# Side-chain replacements in a minibinder against a nitrite reductase small subunit

The chosen site on the small subunit of nitrite reductase (NADH) from Micrococcales posed a problem of mixed chemistry. Acidic side chains, small hydrophobic patches and exposed backbone lay close together, and a binder had to cover them without leaving buried polar groups unpaired. All structures and binding outcomes described here were predicted by computer, and none was measured.

Target sequence: MTVILEREEQLMSAPASGWHRVCPLDELELAWGEAALIDGIQVALFRVDAEKVYAVAQQDPATLANVMARGITGSRGSRPTIASPLHKEVYDLQTGECYSNPELRLPAFKTRMVDGFIEVEV

Starting 69-residue binder: VNFKDFEIKIFASKLDSETKKEAKEAKEKLQKEKKKFKSEEEFLNAISNTFVKIAGKAGGVVRWVLFDQ

Computed backbone of the complex, before any changes:
């Protein structure tokens, strides 16, 4: 079935995968939220130390507003966190889980360094 | 502090002269229209949607702050 194969191939190749080059690491300010548009999705980037960057959705799942780049980074034990800029929700930067509401999840994306550039898998 | 008194400052990693002009015009429009926003969240959302789209054309990242003058 040609239509089925084309639909399956599109779903597997277009929306499910891809590393995207965003910017050089040194363009990210330490402890500062920055935002990028990657494959039509707003992504908030947080450089928490010299070589560690976390990427999450800009959209706060509690409110559906694109505000997470203005959130406050922190830690809960050894876990890196991001707190909503206007609300009490705190999310784990690696898993996206909300500590105060298990029904909320902030999408977290994988990051890597290639030739001094930050890349994000959306 | 009331968000309607805040000013926007934009930082973009790749900002050429054409993109700077577009960002400046968009900032001025948002500041003139900020009384139309019902909340700081609505205002921040509008800022994000506007400037992430503009910076996305140039490729790179953007950050912004609100400050009270």
């Amino acid at each position: 079935m040609t239509v089925i194969l084309e639909r399956e191939e599109q779903l597997m190749s277009a929306p499910a995968s891809g590393w995207h080059r965003v910017c050089p690491l040194d363009e990210l300010e330490l402890a500062w939220g920055e935002a990028a548009l990657i494959d039509g999705i707003q992504v908030a980037l947080f450089r928490v130390d010299a070589e560690k960057v976390y990427a999450v959705a800009q959209q706060d799942p509690a409110t559906l507003a694109n505000v997470m780049a203005r959130g406050i980074t922190g830690s809960r034990g050894s876990r890196p966190t991001i707190a909503s800029p206007l609300h009490k929700e705190v999310y784990d930067l690696q898993t996206g889980e909300c500590y105060s509401n298990p029904e909320l999840r902030l999408p977290a994306f994988k990051t890597r360094m290639v030739d001094g550039f930050i890349e994000v898998e959306v | 502090v009331n968000f309607k008194d805040f000013e926007i400052k934009i930082f973009a990693s790749k900002l050429d002269s054409e993109t700077k002009k577009e960002a400046k015009e968009a900032k001025e429009k948002l500041q003139k229209e900020k009384k139309k926003f019902k909340s700081e969240e609505e205002f921040l959302n509008a800022i994000s949607n506007t400037f992430v789209k503009i910076a996305g054309k140039a490729g790179g990242v953007v950050r912004w702050v609100l400050f009270d003058q």

The binder met the target mainly through helix 2, strand 2 and the loop preceding that strand. Each step made replacements in the working design, the best binder up to that point, and was compared with it.

## Helix 2 and strand 2

In step 1, N45->L/S48->A made computed binding fall sharply. Both helix 2 residues had hydrogen-bonded to the backbone of target N66, and binder S48 also to target Q58. Neither new side chain could form such bonds, and no reliable complex emerged, although the two effects could not be separated.

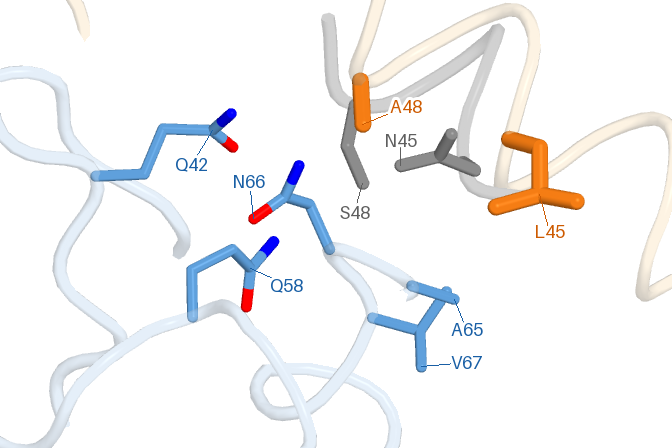
N45->L/S48->A near target Q58, A65 and N66, with old side chains in gray, new ones in orange and target residues in blue. Dashes in these pictures mark polar contacts in a single prediction; the description keeps to bonds found in a majority of the models.

Step 2, E41->Q/V52->Y, was predicted to destabilize the complex severely. In helix 2, E41 had hydrogen-bonded to target T63 and H87, while V52 rested against target A36, L37 and Q42. The variant could not be placed with confidence. Tyrosine may have been too bulky for the valine's site.

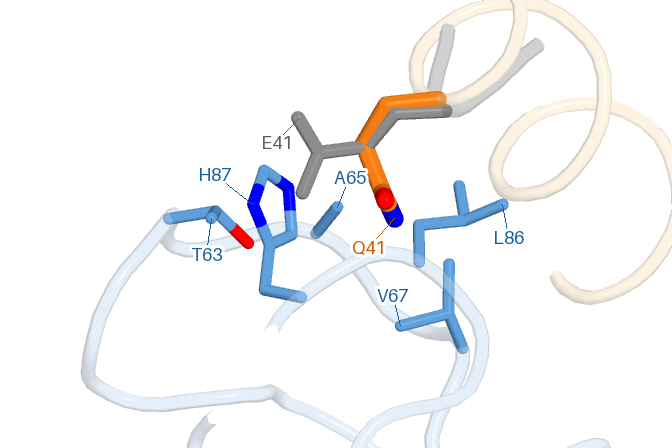
E41->Q overlaid on the earlier pose, near target T63, L86 and H87.

With E41->S/R63->Y in step 3, computed binding again dropped steeply. Binder R63, on strand 2, had lain against target E29 and W32 and formed a salt bridge with target E34. Tyrosine removed that positive charge and serine shortened the reach of position 41. Either could have left the binding mode uncertain.

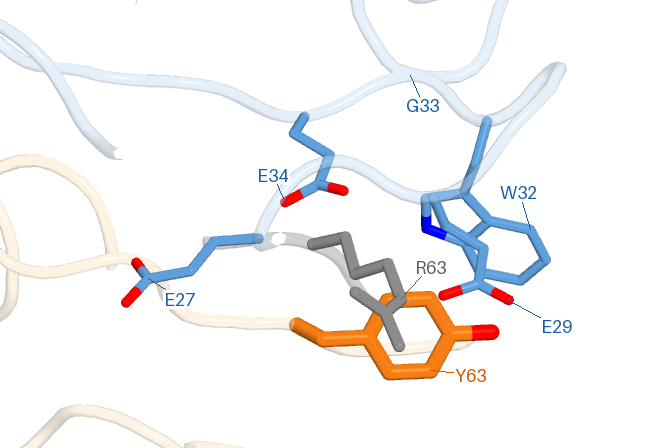
R63->Y overlaid on the earlier pose, near target E29, W32 and E34.

Step 4 introduced L44->H/V65->D, and computed binding went up. In helix 2, H44 kept the leucine's contact with target V67 but not with L86. On strand 2, D65 still touched target W32 and added a salt bridge to target R70, while binder R63 gained one to target E29. Better charge pairing plausibly helped, though neither replacement was tested alone. This variant became the working design.

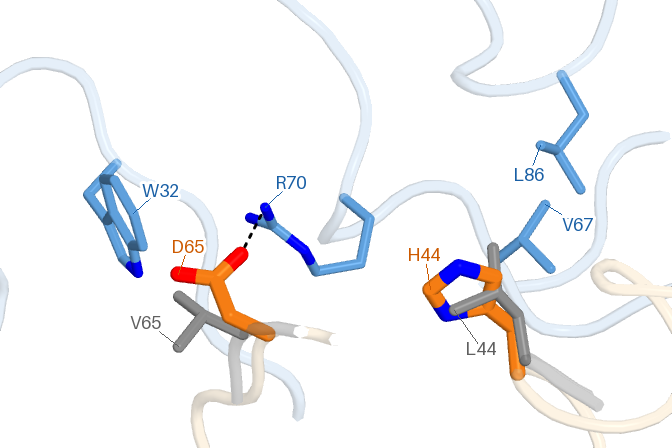
L44->H/V65->D with target W32, V67, R70 and L86.

## Around target L37, N66 and R70

The pair N49->H/V62->T, in step 5, was predicted to weaken the complex greatly. Binder N49 had hydrogen-bonded to target Q42 and N66, whereas histidine found no lasting partner. On strand 2, V62 had paired backbone to backbone with target A35, but T62 paired with target L37 in a different pose.

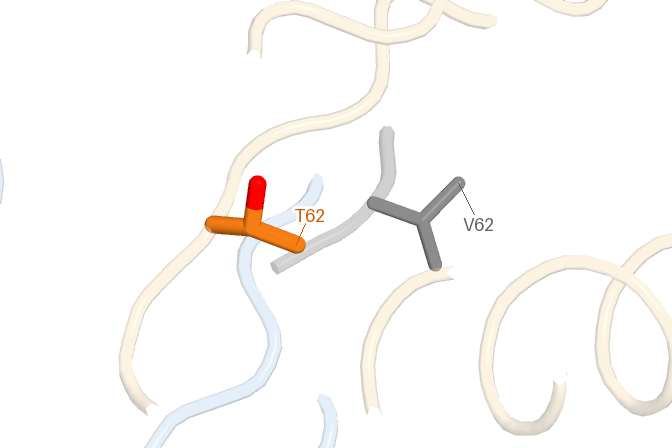
V62->T, with the old binder overlaid on the new pose.

Step 6 tested W64->H alone, and computed binding went far down. The strand 2 tryptophan had packed against target R70 and hydrogen-bonded to it through the backbone. Histidine kept the contact but lost the bond as the binder shifted. The broad indole ring probably supported the arginine better than the smaller imidazole did.

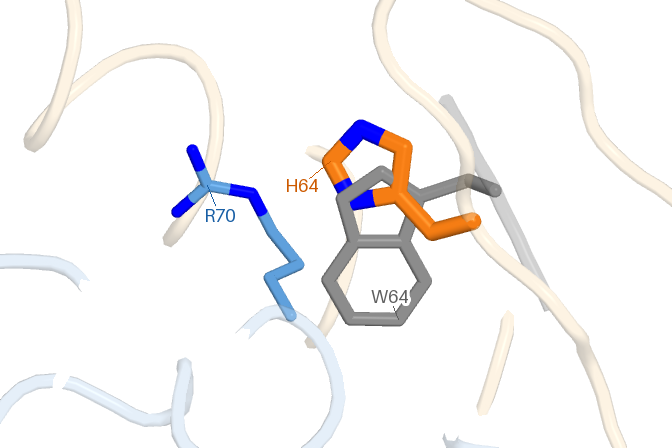
W64->H beside target R70, with the old binder overlaid on the new pose.

A large predicted destabilization followed E40->Y/V52->A in step 7. Helix 2 position 40 exchanged target L86 for R70 in a shifted pose. Binder V52 had covered target A35, A36, L37 and Q42, but alanine reached only Q42, which suggested a loss of useful hydrophobic packing.

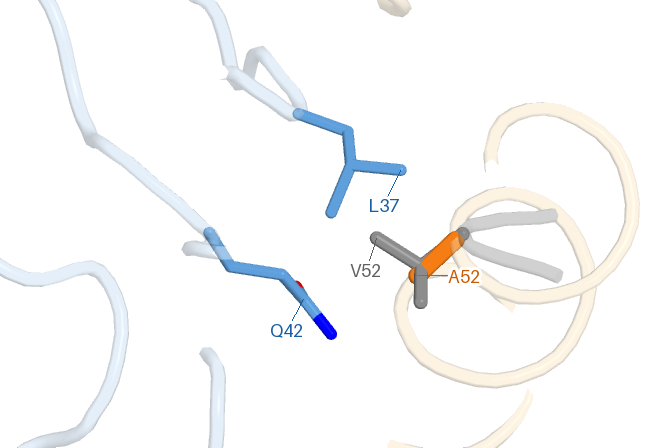
V52->A near target L37 and Q42, with the old binder overlaid on the new pose.

In step 8, N45->E/D65->P lowered computed binding drastically. Binder N45 had hydrogen-bonded to target N66, including its backbone, and binder D65 had paired with target R70. Glutamate cannot donate to a backbone carbonyl, and proline both removes the charge and tends to disrupt strands. No dependable pose remained.

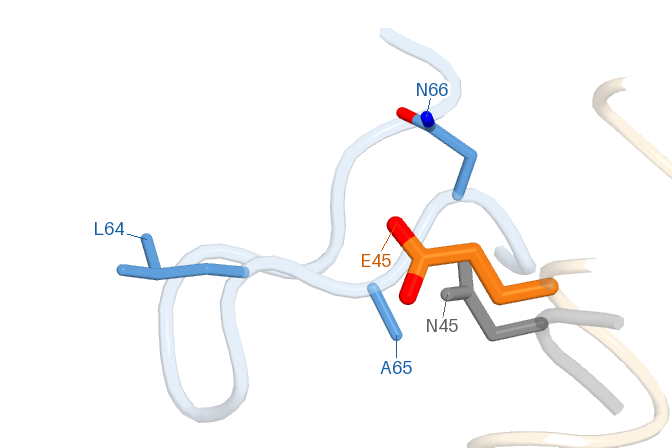
N45->E near target L64, A65 and N66.

## Loops and strand 2 beside the acidic patch

Step 9, A12->L/D65->N, left computed binding essentially unchanged. Binder loop residue A12 had only grazed target E27, and leucine made no consistent contact. Binder N65 stayed against target W32 without the salt bridge to R70. A new salt bridge between binder K14 and target E27 may have compensated. The working design was retained.

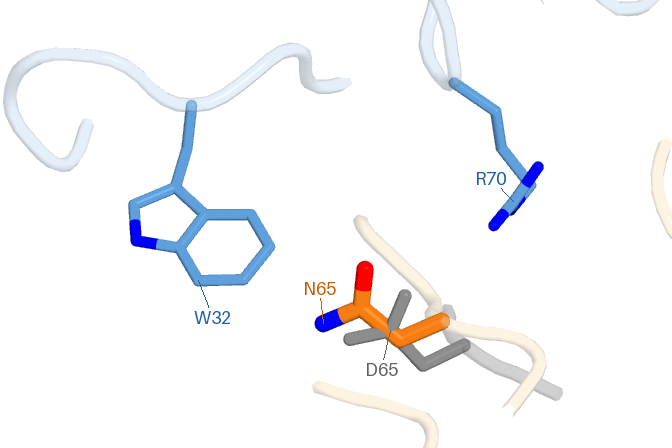
D65->N with target W32 and R70.

For A12->K/W64->E in step 10, the prediction was a much less stable complex. Position 12 had contributed little, but binder W64 had held target R70. Glutamate offered the arginine an opposite charge, yet no convincing complex formed, consistent with a need for the ring's surface.

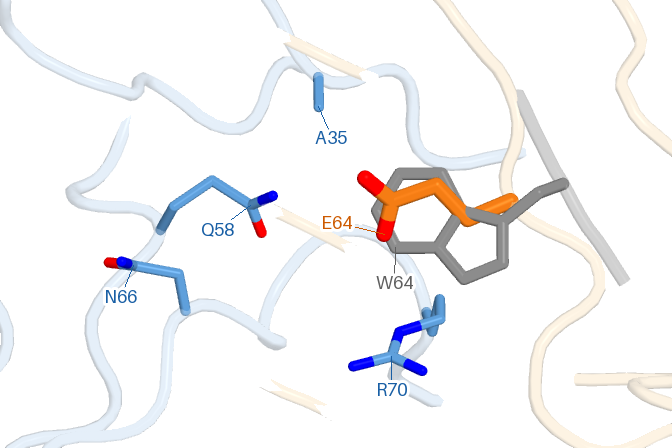
W64->E near target A35, N66 and R70.

Computed binding also fell heavily with V61->W/W64->E in step 11. Binder loop residue V61 had fitted against target C23 and E34, where tryptophan may have been crowded. The variant had no well-defined pose, but because it also lacked W64, it said little about position 61 itself.

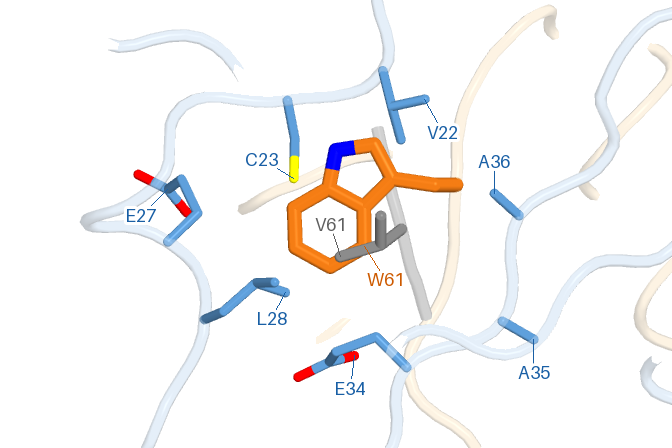
V61->W near target C23, E27 and E34.

Step 12 made the conservative replacements N49->Q/R63->K, which were predicted to be strongly destabilizing. Binder N49 had bonded to target Q42 and N66, and binder R63 had bridged target E29 and E34. The amide and the charge survived, but the interface became uncertain. Asparagine's length or arginine's branched guanidinium group may have mattered.

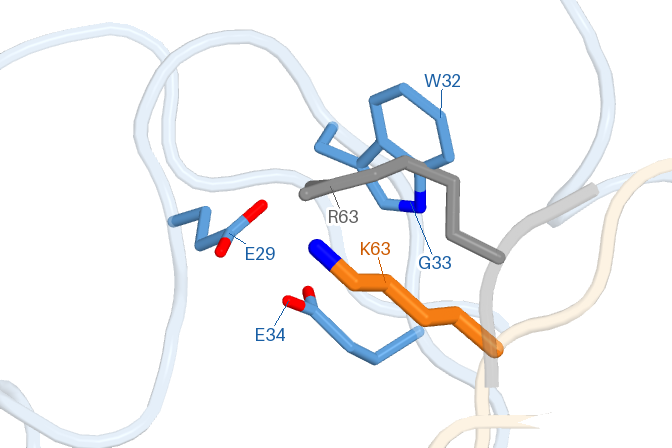
R63->K with target E29, W32 and E34.

## Helix 2 opposite target T63 and A65

In step 13, E41->L/S48->T brought a steep decline in computed binding. Binder E41 had contacted target T63, A65 and L86, and binder S48 had bonded to target Q42 and Q58. Neither new residue held a contact, and the binder shifted, picking up the target's N-terminus. Threonine's extra methyl may have crowded position 48.

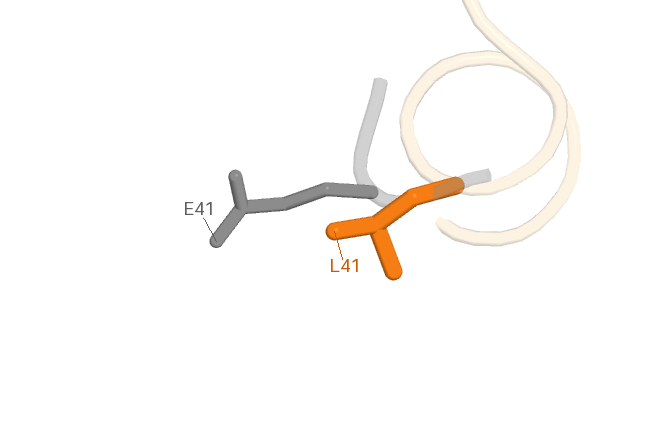
E41->L, with the old binder overlaid on the new pose.

Step 14, the single replacement E41->V, was predicted to stabilize the complex. Valine gave up the hydrogen bond to target T63 and touched only target A65. Elsewhere, binder F11 moved onto target W32, and binder K14 engaged target D26 and E27. The local contacts did not explain the gain, although removing a partly buried charge may have helped. The working design now carried V41.

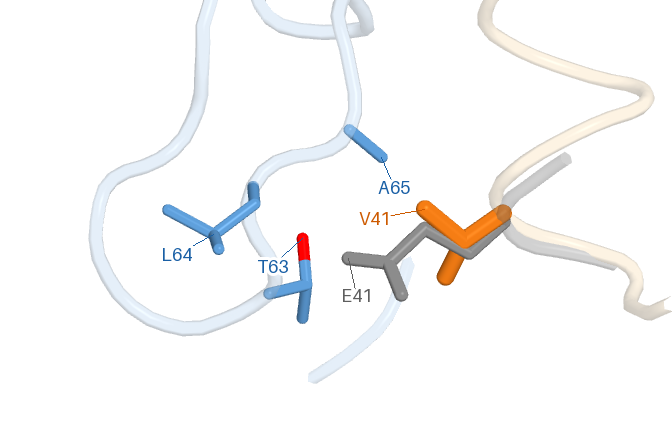
E41->V near target T63, L64 and A65, with the old binder overlaid on the new pose.

When step 15 applied V41->E/D65->T, computed binding went down. Position 65 made only marginal contact with target W32 and R70, before and after. Binder E41 regained its bond to target T63 but lay close to target D60 in a shifted pose. Repulsion between these acids would fit the preceding step as well.

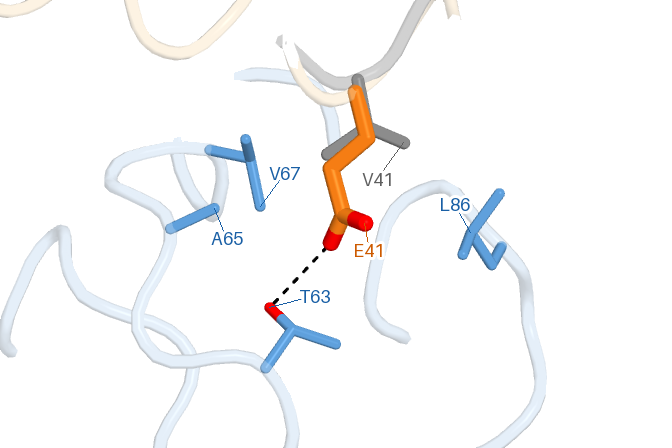
V41->E near target T63, A65 and L86, with the old binder overlaid on the new pose.

## Binder loops near target E27 and A35

K14->R, in step 16, made no appreciable difference to computed binding. Arginine kept the loop's contact with target E27 but lost the lysine's hydrogen bond to the backbone of target D26. That bond appeared dispensable, and K14 stayed in the working design.

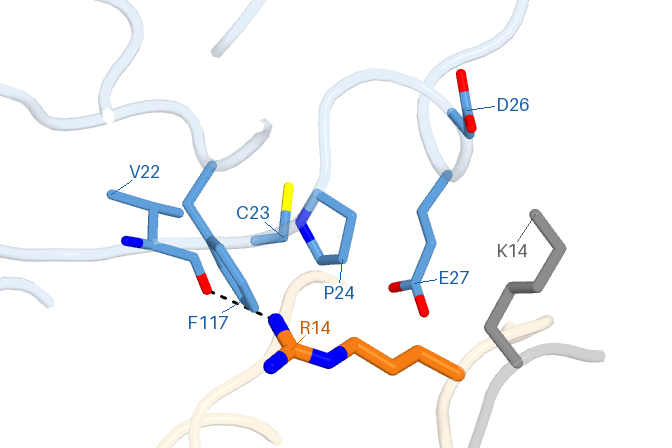
K14->R near target D26 and E27.

Step 17 combined S48->A/V61->I, and the predicted complex became more stable. Binder A48 remained against target N66 without the serine's bonds to target Q42 and Q58. Binder I61 kept target C23 and E34 and extended to E27, plausibly filling more space. Binder R63 and D65 also engaged target R70. Both replacements were carried forward, with the credit unresolved. The tolerance of A48 here pointed to N45->L as the likelier problem in step 1, although the background differed.

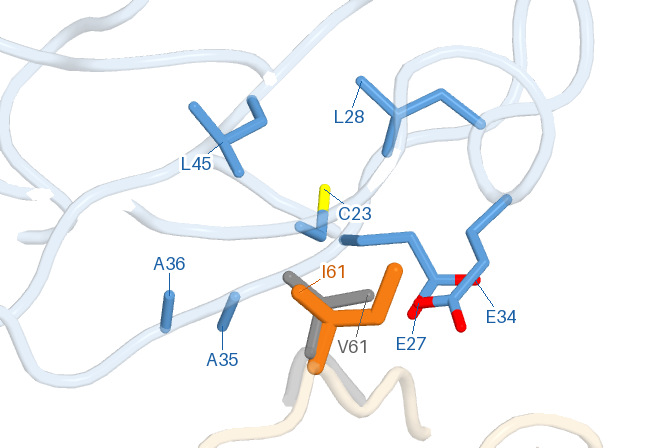
V61->I near target C23, E27 and E34.

In step 18, G60->F was predicted to destabilize the complex markedly. The binder's loop glycine had just brushed target A35 and A36, and with phenylalanine no credible pose was found. The ring may have lacked room, or the loop may have needed a conformation open only to glycine.

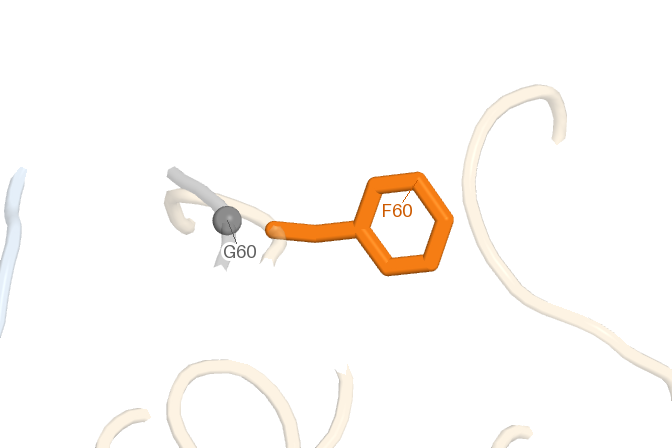
G60->F in the binder loop.

## The interface as a whole

The best design came from step 17 and carried E41->V/L44->H/S48->A/V61->I/V65->D. Its interface was modelled with confidence, and its computed binding was far above that of the starting binder.

Final sequence: VNFKDFEIKIFASKLDSETKKEAKEAKEKLQKEKKKFKSEVEFHNAIANTFVKIAGKAGGIVRWDLFDQ

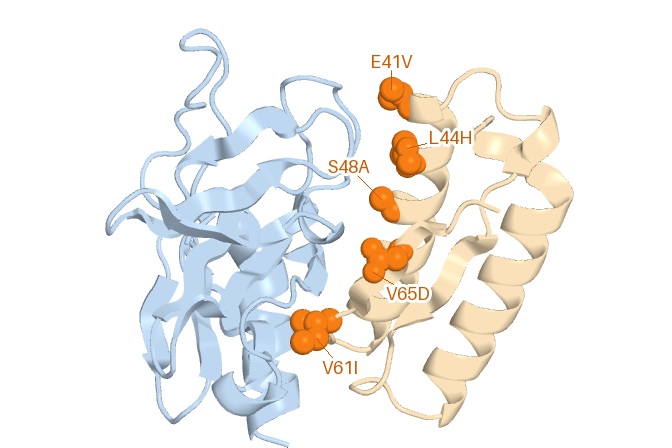
The final complex, with the target in pale blue, the binder in pale orange and side chains that differ from the start as orange spheres.

The predictions favored a binder strand paired with the target backbone at A35 through V62, preceded by glycine at 60 and a medium-sized aliphatic residue at 61. They favored tryptophan at 64 against target R70, and arginine at 63 beside target W32 and E34. Aspartate at 65 could pair with target R70, but its charge did not appear essential.

On helix 2, the predictions favored valine over glutamate at 41, opposite target A65, and a small side chain at 48. The best design also had histidine at 44 against target V67 and L86, asparagines at 45 and 49 bonding to target N66 and Q42, and valine at 52 against target L37. Peripheral position 14 accepted lysine or arginine.

Single replacements argued against a bulky residue at 60, a smaller ring at 64 and an acid at 41. Changes at 45, 49, 52, 62 and 63 also went with large predicted losses, but only in paired replacements, so the case for preserving those side chains was less direct.